Fitting a small helical binder to an Echinacea beta-barrel

A protein surface that mixes aromatic rings with polar and charged groups sets a binder an awkward problem. Covering the greasy parts releases water, which is favorable, but any polar group buried along the way needs a new partner. The target here, a THAP4-like heme-binding beta-barrel domain-containing protein from Echinacea, spreads such a surface across its strands and loops.

The target sequence is: MSAPLHEAVKQLSWLLGTWESETAKGFFPTIKPFEYKETLEFTHVGQPLLNFSFSSFTPDNVPKHRDSGFLRVNIGTNHVAFVSAQNVGIVEIEEGDVNGTELQLESNGILHSSFASLPHTTKIARAFKLIDESTLEQTVSMATTTTPELKPHLSVRYKKV

The starting minibinder, 69 residues long, is: SDEARQEHIAAILFLLGFMFAGSEAAEQITEETVEAMTPEERRELAAILQAGDDEGLRRFWEAWKRRQQ

This is the structural model for those sequences.
């Protein structure tokens, strides 16, 4: 028996469930586009937040990147905080607004462990958009110390499982 | 150009984290290390990373470390 969905997160209910990538591509100016696979899971326990777990894989299903945390809602508003921890030793908070079935987020803080070998990213921006009842899109844009302009680097289309 | 070089390094660093999270070799390769590589070495590394080739990465890293001794 699941808890009833908290009123504050009803505006995020379109994210709930498990999503498996149909296409997942990375883009960088100096290399060819590359492909991967990704599963997203969004759940809740009746609190004014969703739990998320993002799992990336090679096309042959070897597990790679992991990102887990919470989507919190400032109650009474459409303002959302994305609070995440990545298996590469990075934690970060992104904030933004949900409007209809679109959520746009931009980082306001990124930290890394002292021994994370890749402390390069200085800003992340992310968008989720529901295309139809069973199709979700995510885009991720990044800036780094050496390339400080936000540029889109990941684009994924998912189907609901 | 310096801009292209920086973008290539950024792509490599992203691939090391995103496509090779948990790899021992990937965790040893730092931004400073990638900056020290030649353009040819960076191209070889990028191709390995884009292919998701775990054994290729291990071999590349062992060879690169030997060349630094």

All structures and effects on binding described here are computed, not measured. At the start, the binder's first helix sets A11, F14, L15, F18 and M19 against a patch that includes target F28, I31, F34, Y36 and L154. Binder E31, Q50 and D54 add polar contacts from other helices. Each trial makes substitutions in the parent, meaning the best binder so far, and is judged against it.

The likely effect of H8L, in trial 1, is stronger predicted binding. Histidine and leucine both rest against target T30 and hydrogen-bond to it through the backbone, while binder E31 gains a hydrogen bond to target T145. The local contacts do not explain the gain, though leucine's preference for helices may steady helix 1. H8L is carried forward.

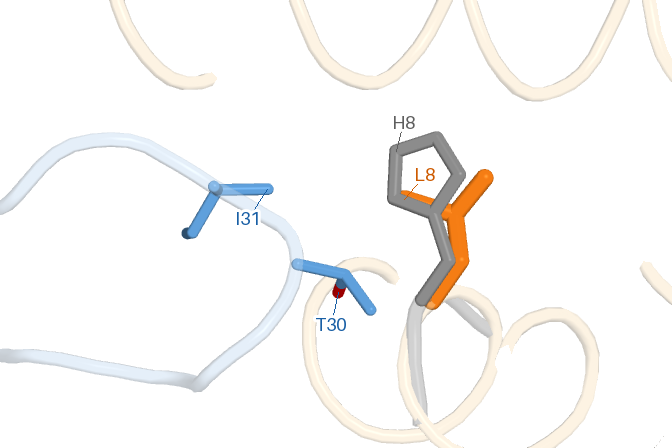
H8L beside target T30 and I31, with the old side chain gray, the new one orange and target residues blue. Only one of the repeated predictions is pictured each time, with dashes for its possible hydrogen bonds; the description keeps to bonds found in a majority of the models.

In trial 2, predicted affinity after F20M and V34L stands far below the parent's. Binder F20, in helix 1, only grazes target K64, and binder V34, in helix 3, has no lasting contact. The variant cannot be placed reliably on the target, and such sparse contacts do not say why.

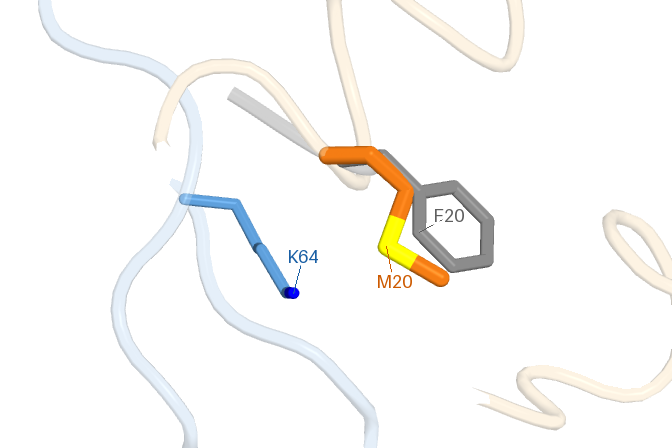
F20M near target K64, with the variant laid onto the parent's pose.

Trial 3 brings G17P, M19W and A46L, and the computed call is greatly weakened binding. No dependable complex emerges. In the parent, M19 lies against target Y36 and T58, while binder G17 and A46 make only glancing contact. Proline may disrupt helix 1, or tryptophan may crowd the methionine's space.

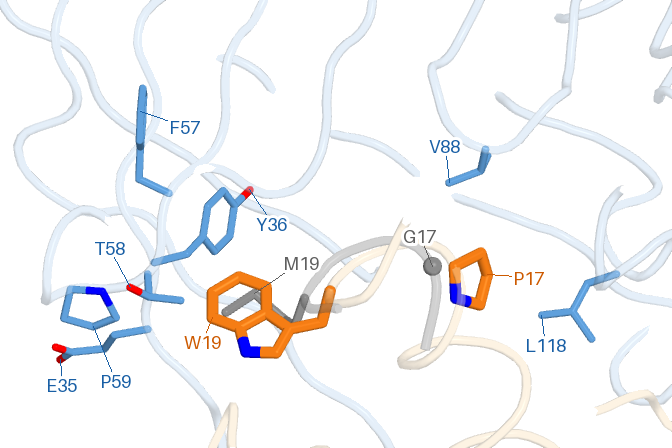
M19W and G17P with target residues including Y36, T58, V88 and L118.

The effect of F14L, E31D and Q50E in trial 4 is a reduction in predicted binding. Binder F14 reaches target F28, F34, M142 and L154, whereas leucine keeps only F28. Binder D31 holds on to target H120 but loses T145, and binder E50 retains the hydrogen bond to the target's K32 backbone. The missing ring is a plausible cause, though it is not isolated.

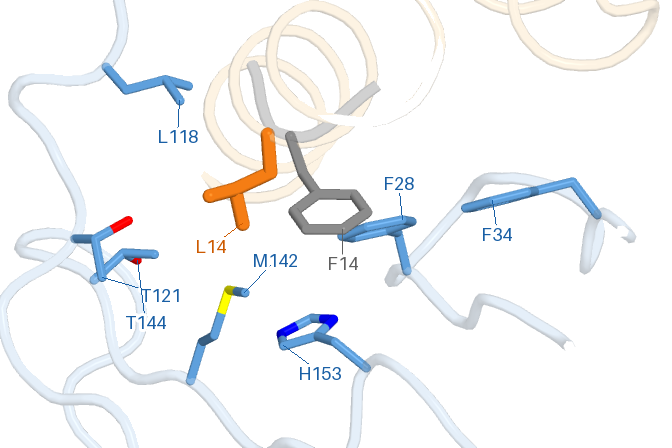
F14L among target residues including F28, F34 and M142.

In trial 5, A4L and F14I yield a binder expected to grip less firmly than the parent. Binder position 4 still only brushes target T30. Isoleucine at 14 keeps target F28 and M142 and adds T144, but loses F34 and L154. Together with the leucine variant, this suggests that an aliphatic side chain cannot span the patch as a phenyl ring does.

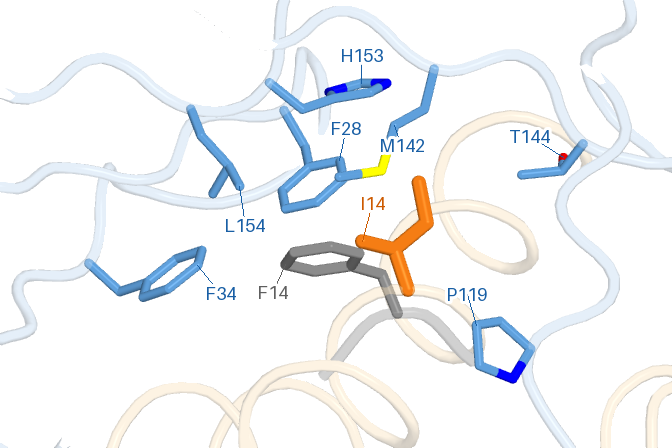
F14I among target residues including F28, F34, M142, T144 and L154.

Summed up briefly, the prediction for F20Y and D54W in trial 6 is far worse, with no convincing bound arrangement. Binder D54, in helix 5, forms a salt bridge with target K64 that neutral tryptophan cannot make. Tyrosine also adds a hydroxyl near that lysine, so either substitution could contribute.

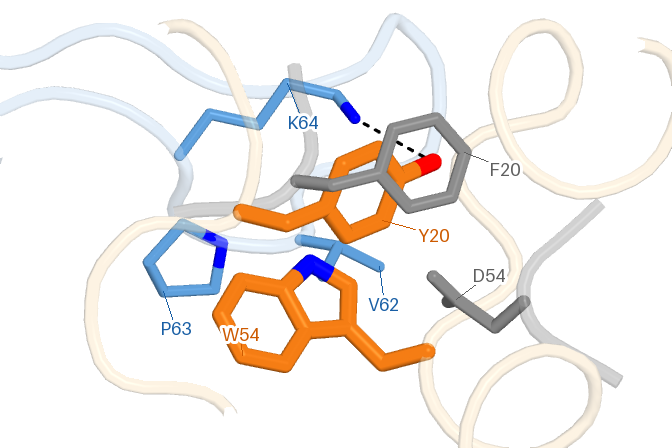
D54W and F20Y beside target V62, P63 and K64.

The likely effect of F20V alone, in trial 7, is much weaker modelled binding. The binder's placement becomes uncertain even though its F20 hardly meets target K64. Valine is short, branches close to the backbone and favors helices poorly, so the damage may lie within the binder's own structure.

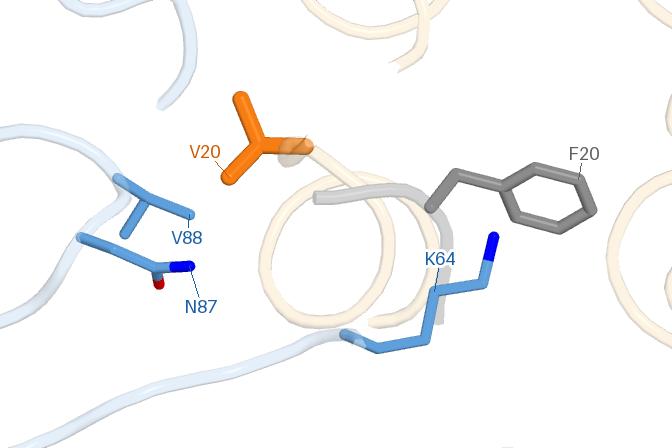
F20V, laid onto the parent's pose, near target K64, N87 and V88.

In trial 8, modelled affinity after E7Y, L8W and Q50E falls far below the parent's, and no reliable pose remains. Binder E7 had rested on target P29, T30 and T147 and paired with K151. Tyrosine removes that charge, while tryptophan adds bulk beside target T30 and glutamate puts a charge near the target's K32 backbone. Their effects cannot be separated.

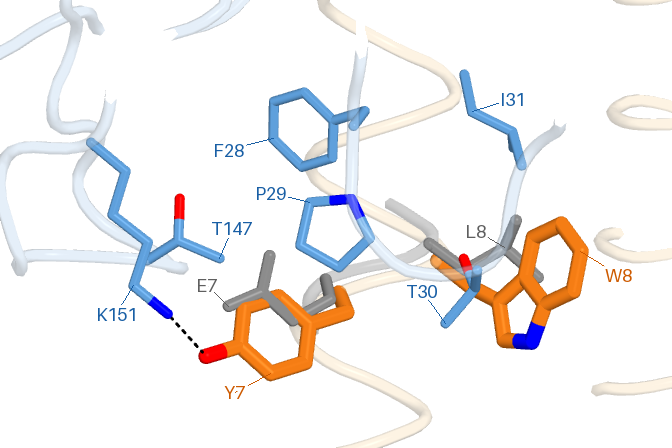
E7Y and L8W with target residues including P29, T30, T147 and K151.

Trial 9 brings A10N, and the computed call is roughly unchanged binding. This helix 1 alanine touches target T147, whereas asparagine's amide hydrogen-bonds to target T144 and T147. Elsewhere, binder E7, L13 and E31 lose contacts with target T147, H120 and T145, respectively. Gains and losses may cancel, and the parent stays.

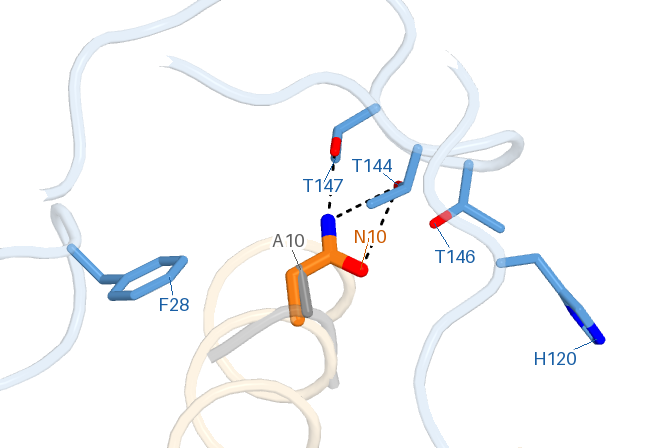
A10N among target residues including H120, T144 and T147.

The effect of A26L and I29L in trial 10 is a large reduction in predicted binding. These binder residues, in helix 2 and the following loop, only skim target S117. That leaves the loss of a credible complex unexplained, although the binder's internal packing could be disturbed.

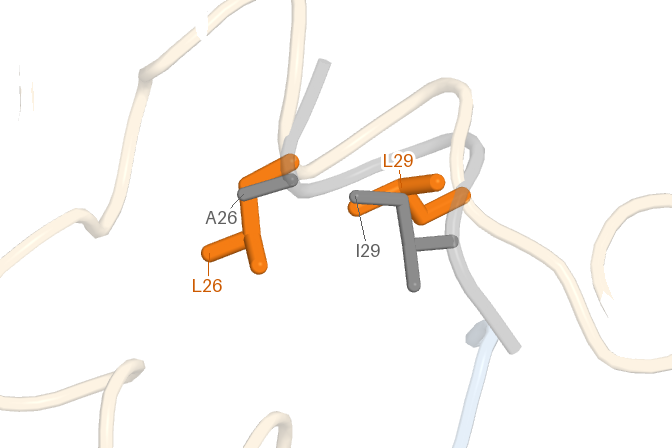
I29L and A26L, with no target residue close enough to be drawn.

In trial 11, F18L, E31D and D54I yield a binder expected to hold far less firmly, with no trustworthy pose. The parent's F18 ring lies against target Y36, S56, H65 and L154, and leucine offers less surface. Aspartate shortens the reach toward target H120 and T145, and isoleucine removes the salt bridge to K64. Any of these could matter.

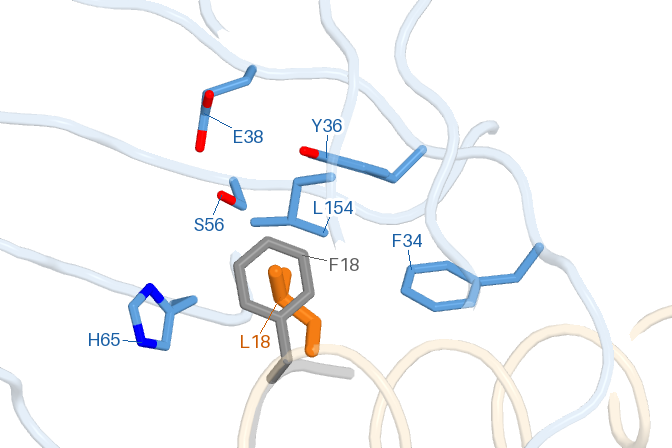
F18L among target residues including Y36, S56, H65 and L154.

For A4L, L13I and L15D in trial 12, the predicted outcome is, in short, much worse. Binder L13 had leaned on target L118 and H120, and binder L15 on target F34, but the variant has no clear placement. Aspartate is a natural suspect, since burying a charge against a phenyl ring is costly, but it does not come alone.

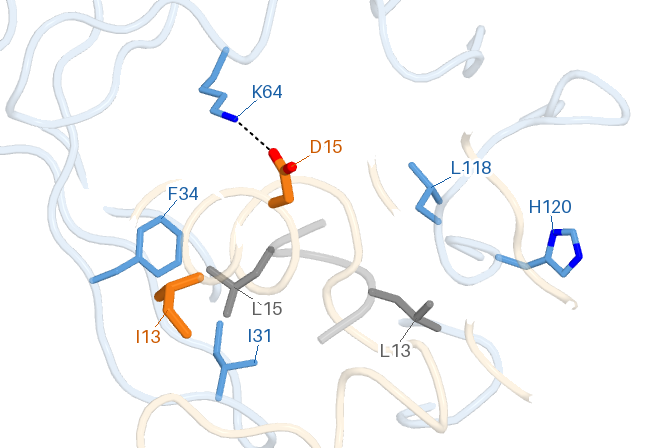
L15D and L13I with target residues including F34, L118 and H120.

The likely effect of A10N, F20M and G56A in trial 13 is stronger computed binding. Binder N10 trades alanine's contact with target T147 for a hydrogen bond to T144. Binder M20 still grazes target K64, and binder A56, in helix 5, makes no steady contact. Elsewhere, binder Q50 reaches target F34 and the binder's G52 backbone bonds to target K64, while contacts with target T58 and T145 are lost.

A10N was neutral alone, and F20M fared badly alongside V34L, so context appears to matter. Alanine may stabilize helix 5 better than glycine, but no single substitution can take the credit. All three join H8L in the new parent.

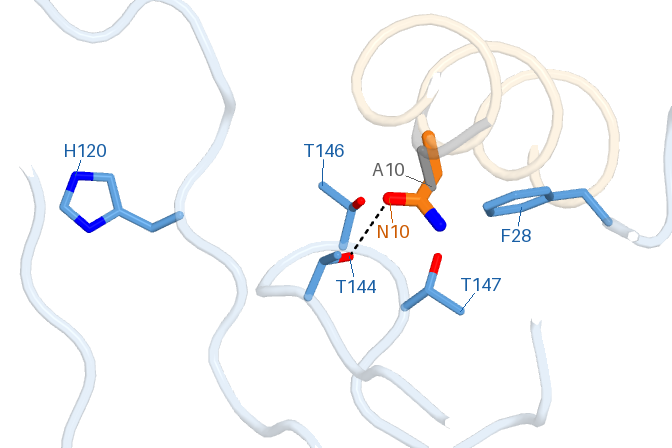
A10N with target F28, H120, T144, T146 and T147.

In trial 14, predicted affinity after A11L stands far below the parent's. Binder A11 sits directly against target F28, and with leucine there the complex is no longer well defined. As this is the only change, a reasonable inference is that helix 1 lies too close to the target to admit a larger side chain.

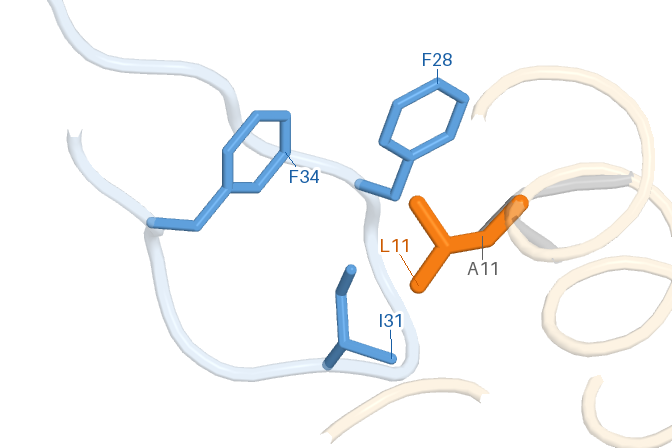
A11L, laid onto the parent's pose, beside target F28, I31 and F34.

Trial 15 brings A4E and A47E, and the computed call is improved binding. Binder position 4 still only brushes target T30, and position 47, in helix 4, has no persistent contact before or after. The contacts offer no explanation, though the added negative charges could act at a distance or within the binder. Both substitutions are carried forward.

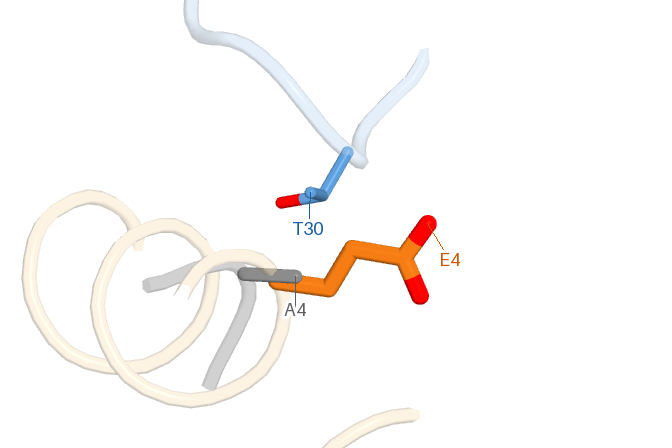
A4E beside target T30.

The effect of E7Q, A26K and I29E in trial 16 is a steep reduction in predicted binding, leaving no dependable pose. In this parent, E7 rests on target P29, while binder A26 and I29 skim target S117 and L118. Every substitution alters charge, and losing the hydrophobic isoleucine might loosen the binder's fold, but the cause is unresolved.

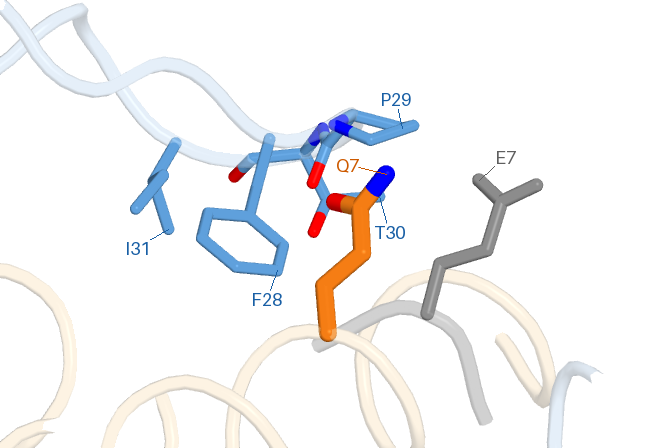
E7Q, laid onto the parent's pose, near target F28, P29, T30 and I31.

In trial 17, L8M, A11I and A46L yield a binder expected to grip far less firmly. Binder position 8 loses its backbone hydrogen bond to target T30. Isoleucine at 11 keeps target F28 but gives up I31, which binder L46 now touches. Further along helix 1, F14, F18 and M19 lose target F34, S56 and Y36, respectively, although F18 picks up F34. Extra bulk at 11 may shift the helix, which would agree with A11L.

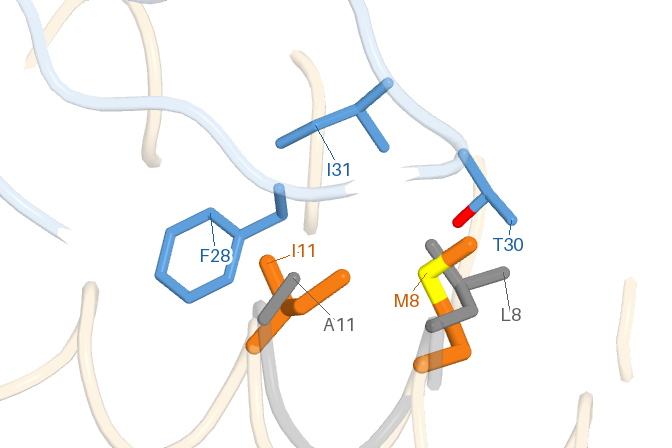
A11I and L8M beside target F28, T30 and I31.

Put simply, the prediction for E4D and M19E in trial 18 is far worse. Glutamate at 19 keeps the contact with target F34 and the backbone bond to K64, but loses Y36. Binder A21 and G52 also lose their contacts with target K64. Gains elsewhere, including binder D4 against target T30 and a salt bridge from binder E7 to target K151, do not compensate. A carboxylate probably suits this aromatic patch less well than methionine does.

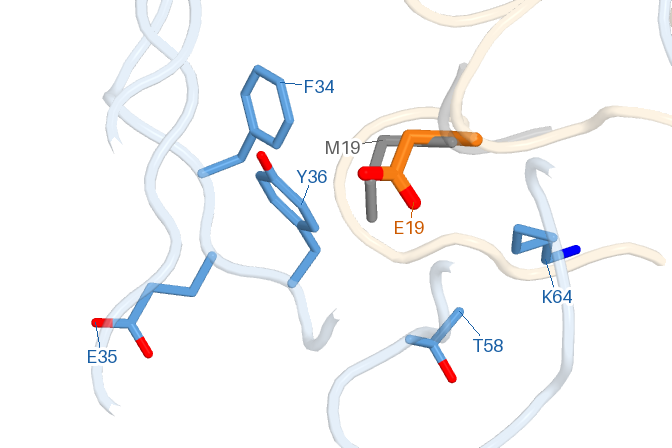
M19E among target residues including F34, Y36 and K64.

The likely effect of E7Y, L16W and Q50V in trial 19 is much weaker predicted binding. Tyrosine extends its contact from target P29 to T147 and K151, and tryptophan just reaches target S117. Valine keeps target F34 but loses I31 and the hydrogen bond to the K32 backbone, which its side chain cannot form. Binder F14 and M19 also slip off target F34, suggesting that added contact at the edge does not repay losses at the center.

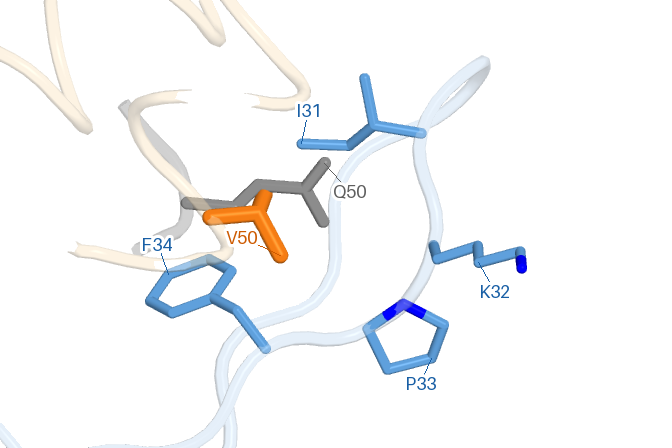
Q50V beside target I31, K32, P33 and F34.

The best design overall comes from trial 15 and carries A4E, H8L, A10N, F20M, A47E and G56A. It is predicted to bind far better than the start, with a confidently modelled interface.

Its sequence is: SDEERQELINAILFLLGFMMAGSEAAEQITEETVEAMTPEERRELAEILQAGDDEALRRFWEAWKRRQQ

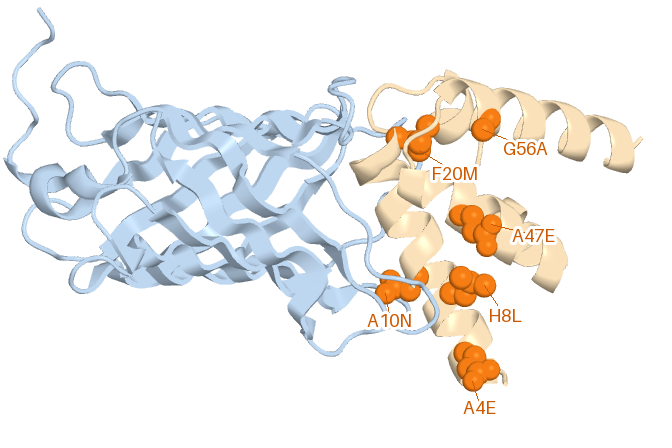
The whole final complex, with the target pale blue, the binder pale orange and side chains that differ from the start as orange spheres.

The predictions favor a binder that preserves the hydrophobic face of helix 1. That means a small alanine at 11 against target F28 and I31, phenyl rings at 14 and 18 spanning the patch around target F34, Y36 and L154, and uncharged, greasy side chains at 13, 15 and 19. Around this face, the favored design has polar partners: binder N10 for target H120 and T147, binder Q50 for the target's K32 backbone, and an acidic residue at 54 for target K64. Much of this rests on combined substitutions, so individual roles remain inferences.

The predicted gains come from outside the central patch: leucine at 8 alone, N10, M20 and A56 together, and glutamates at 4 and 47 as a pair. The predictions argue against bulk at 11, aliphatic replacements at 14 or 18, charge at 15 or 19, proline within helix 1 and loss of the salt bridge at 54. They also counsel care at binder positions 20, 26 and 29, since, as valine at 20 shows, a residue can hardly touch the target and still matter greatly to modelled binding.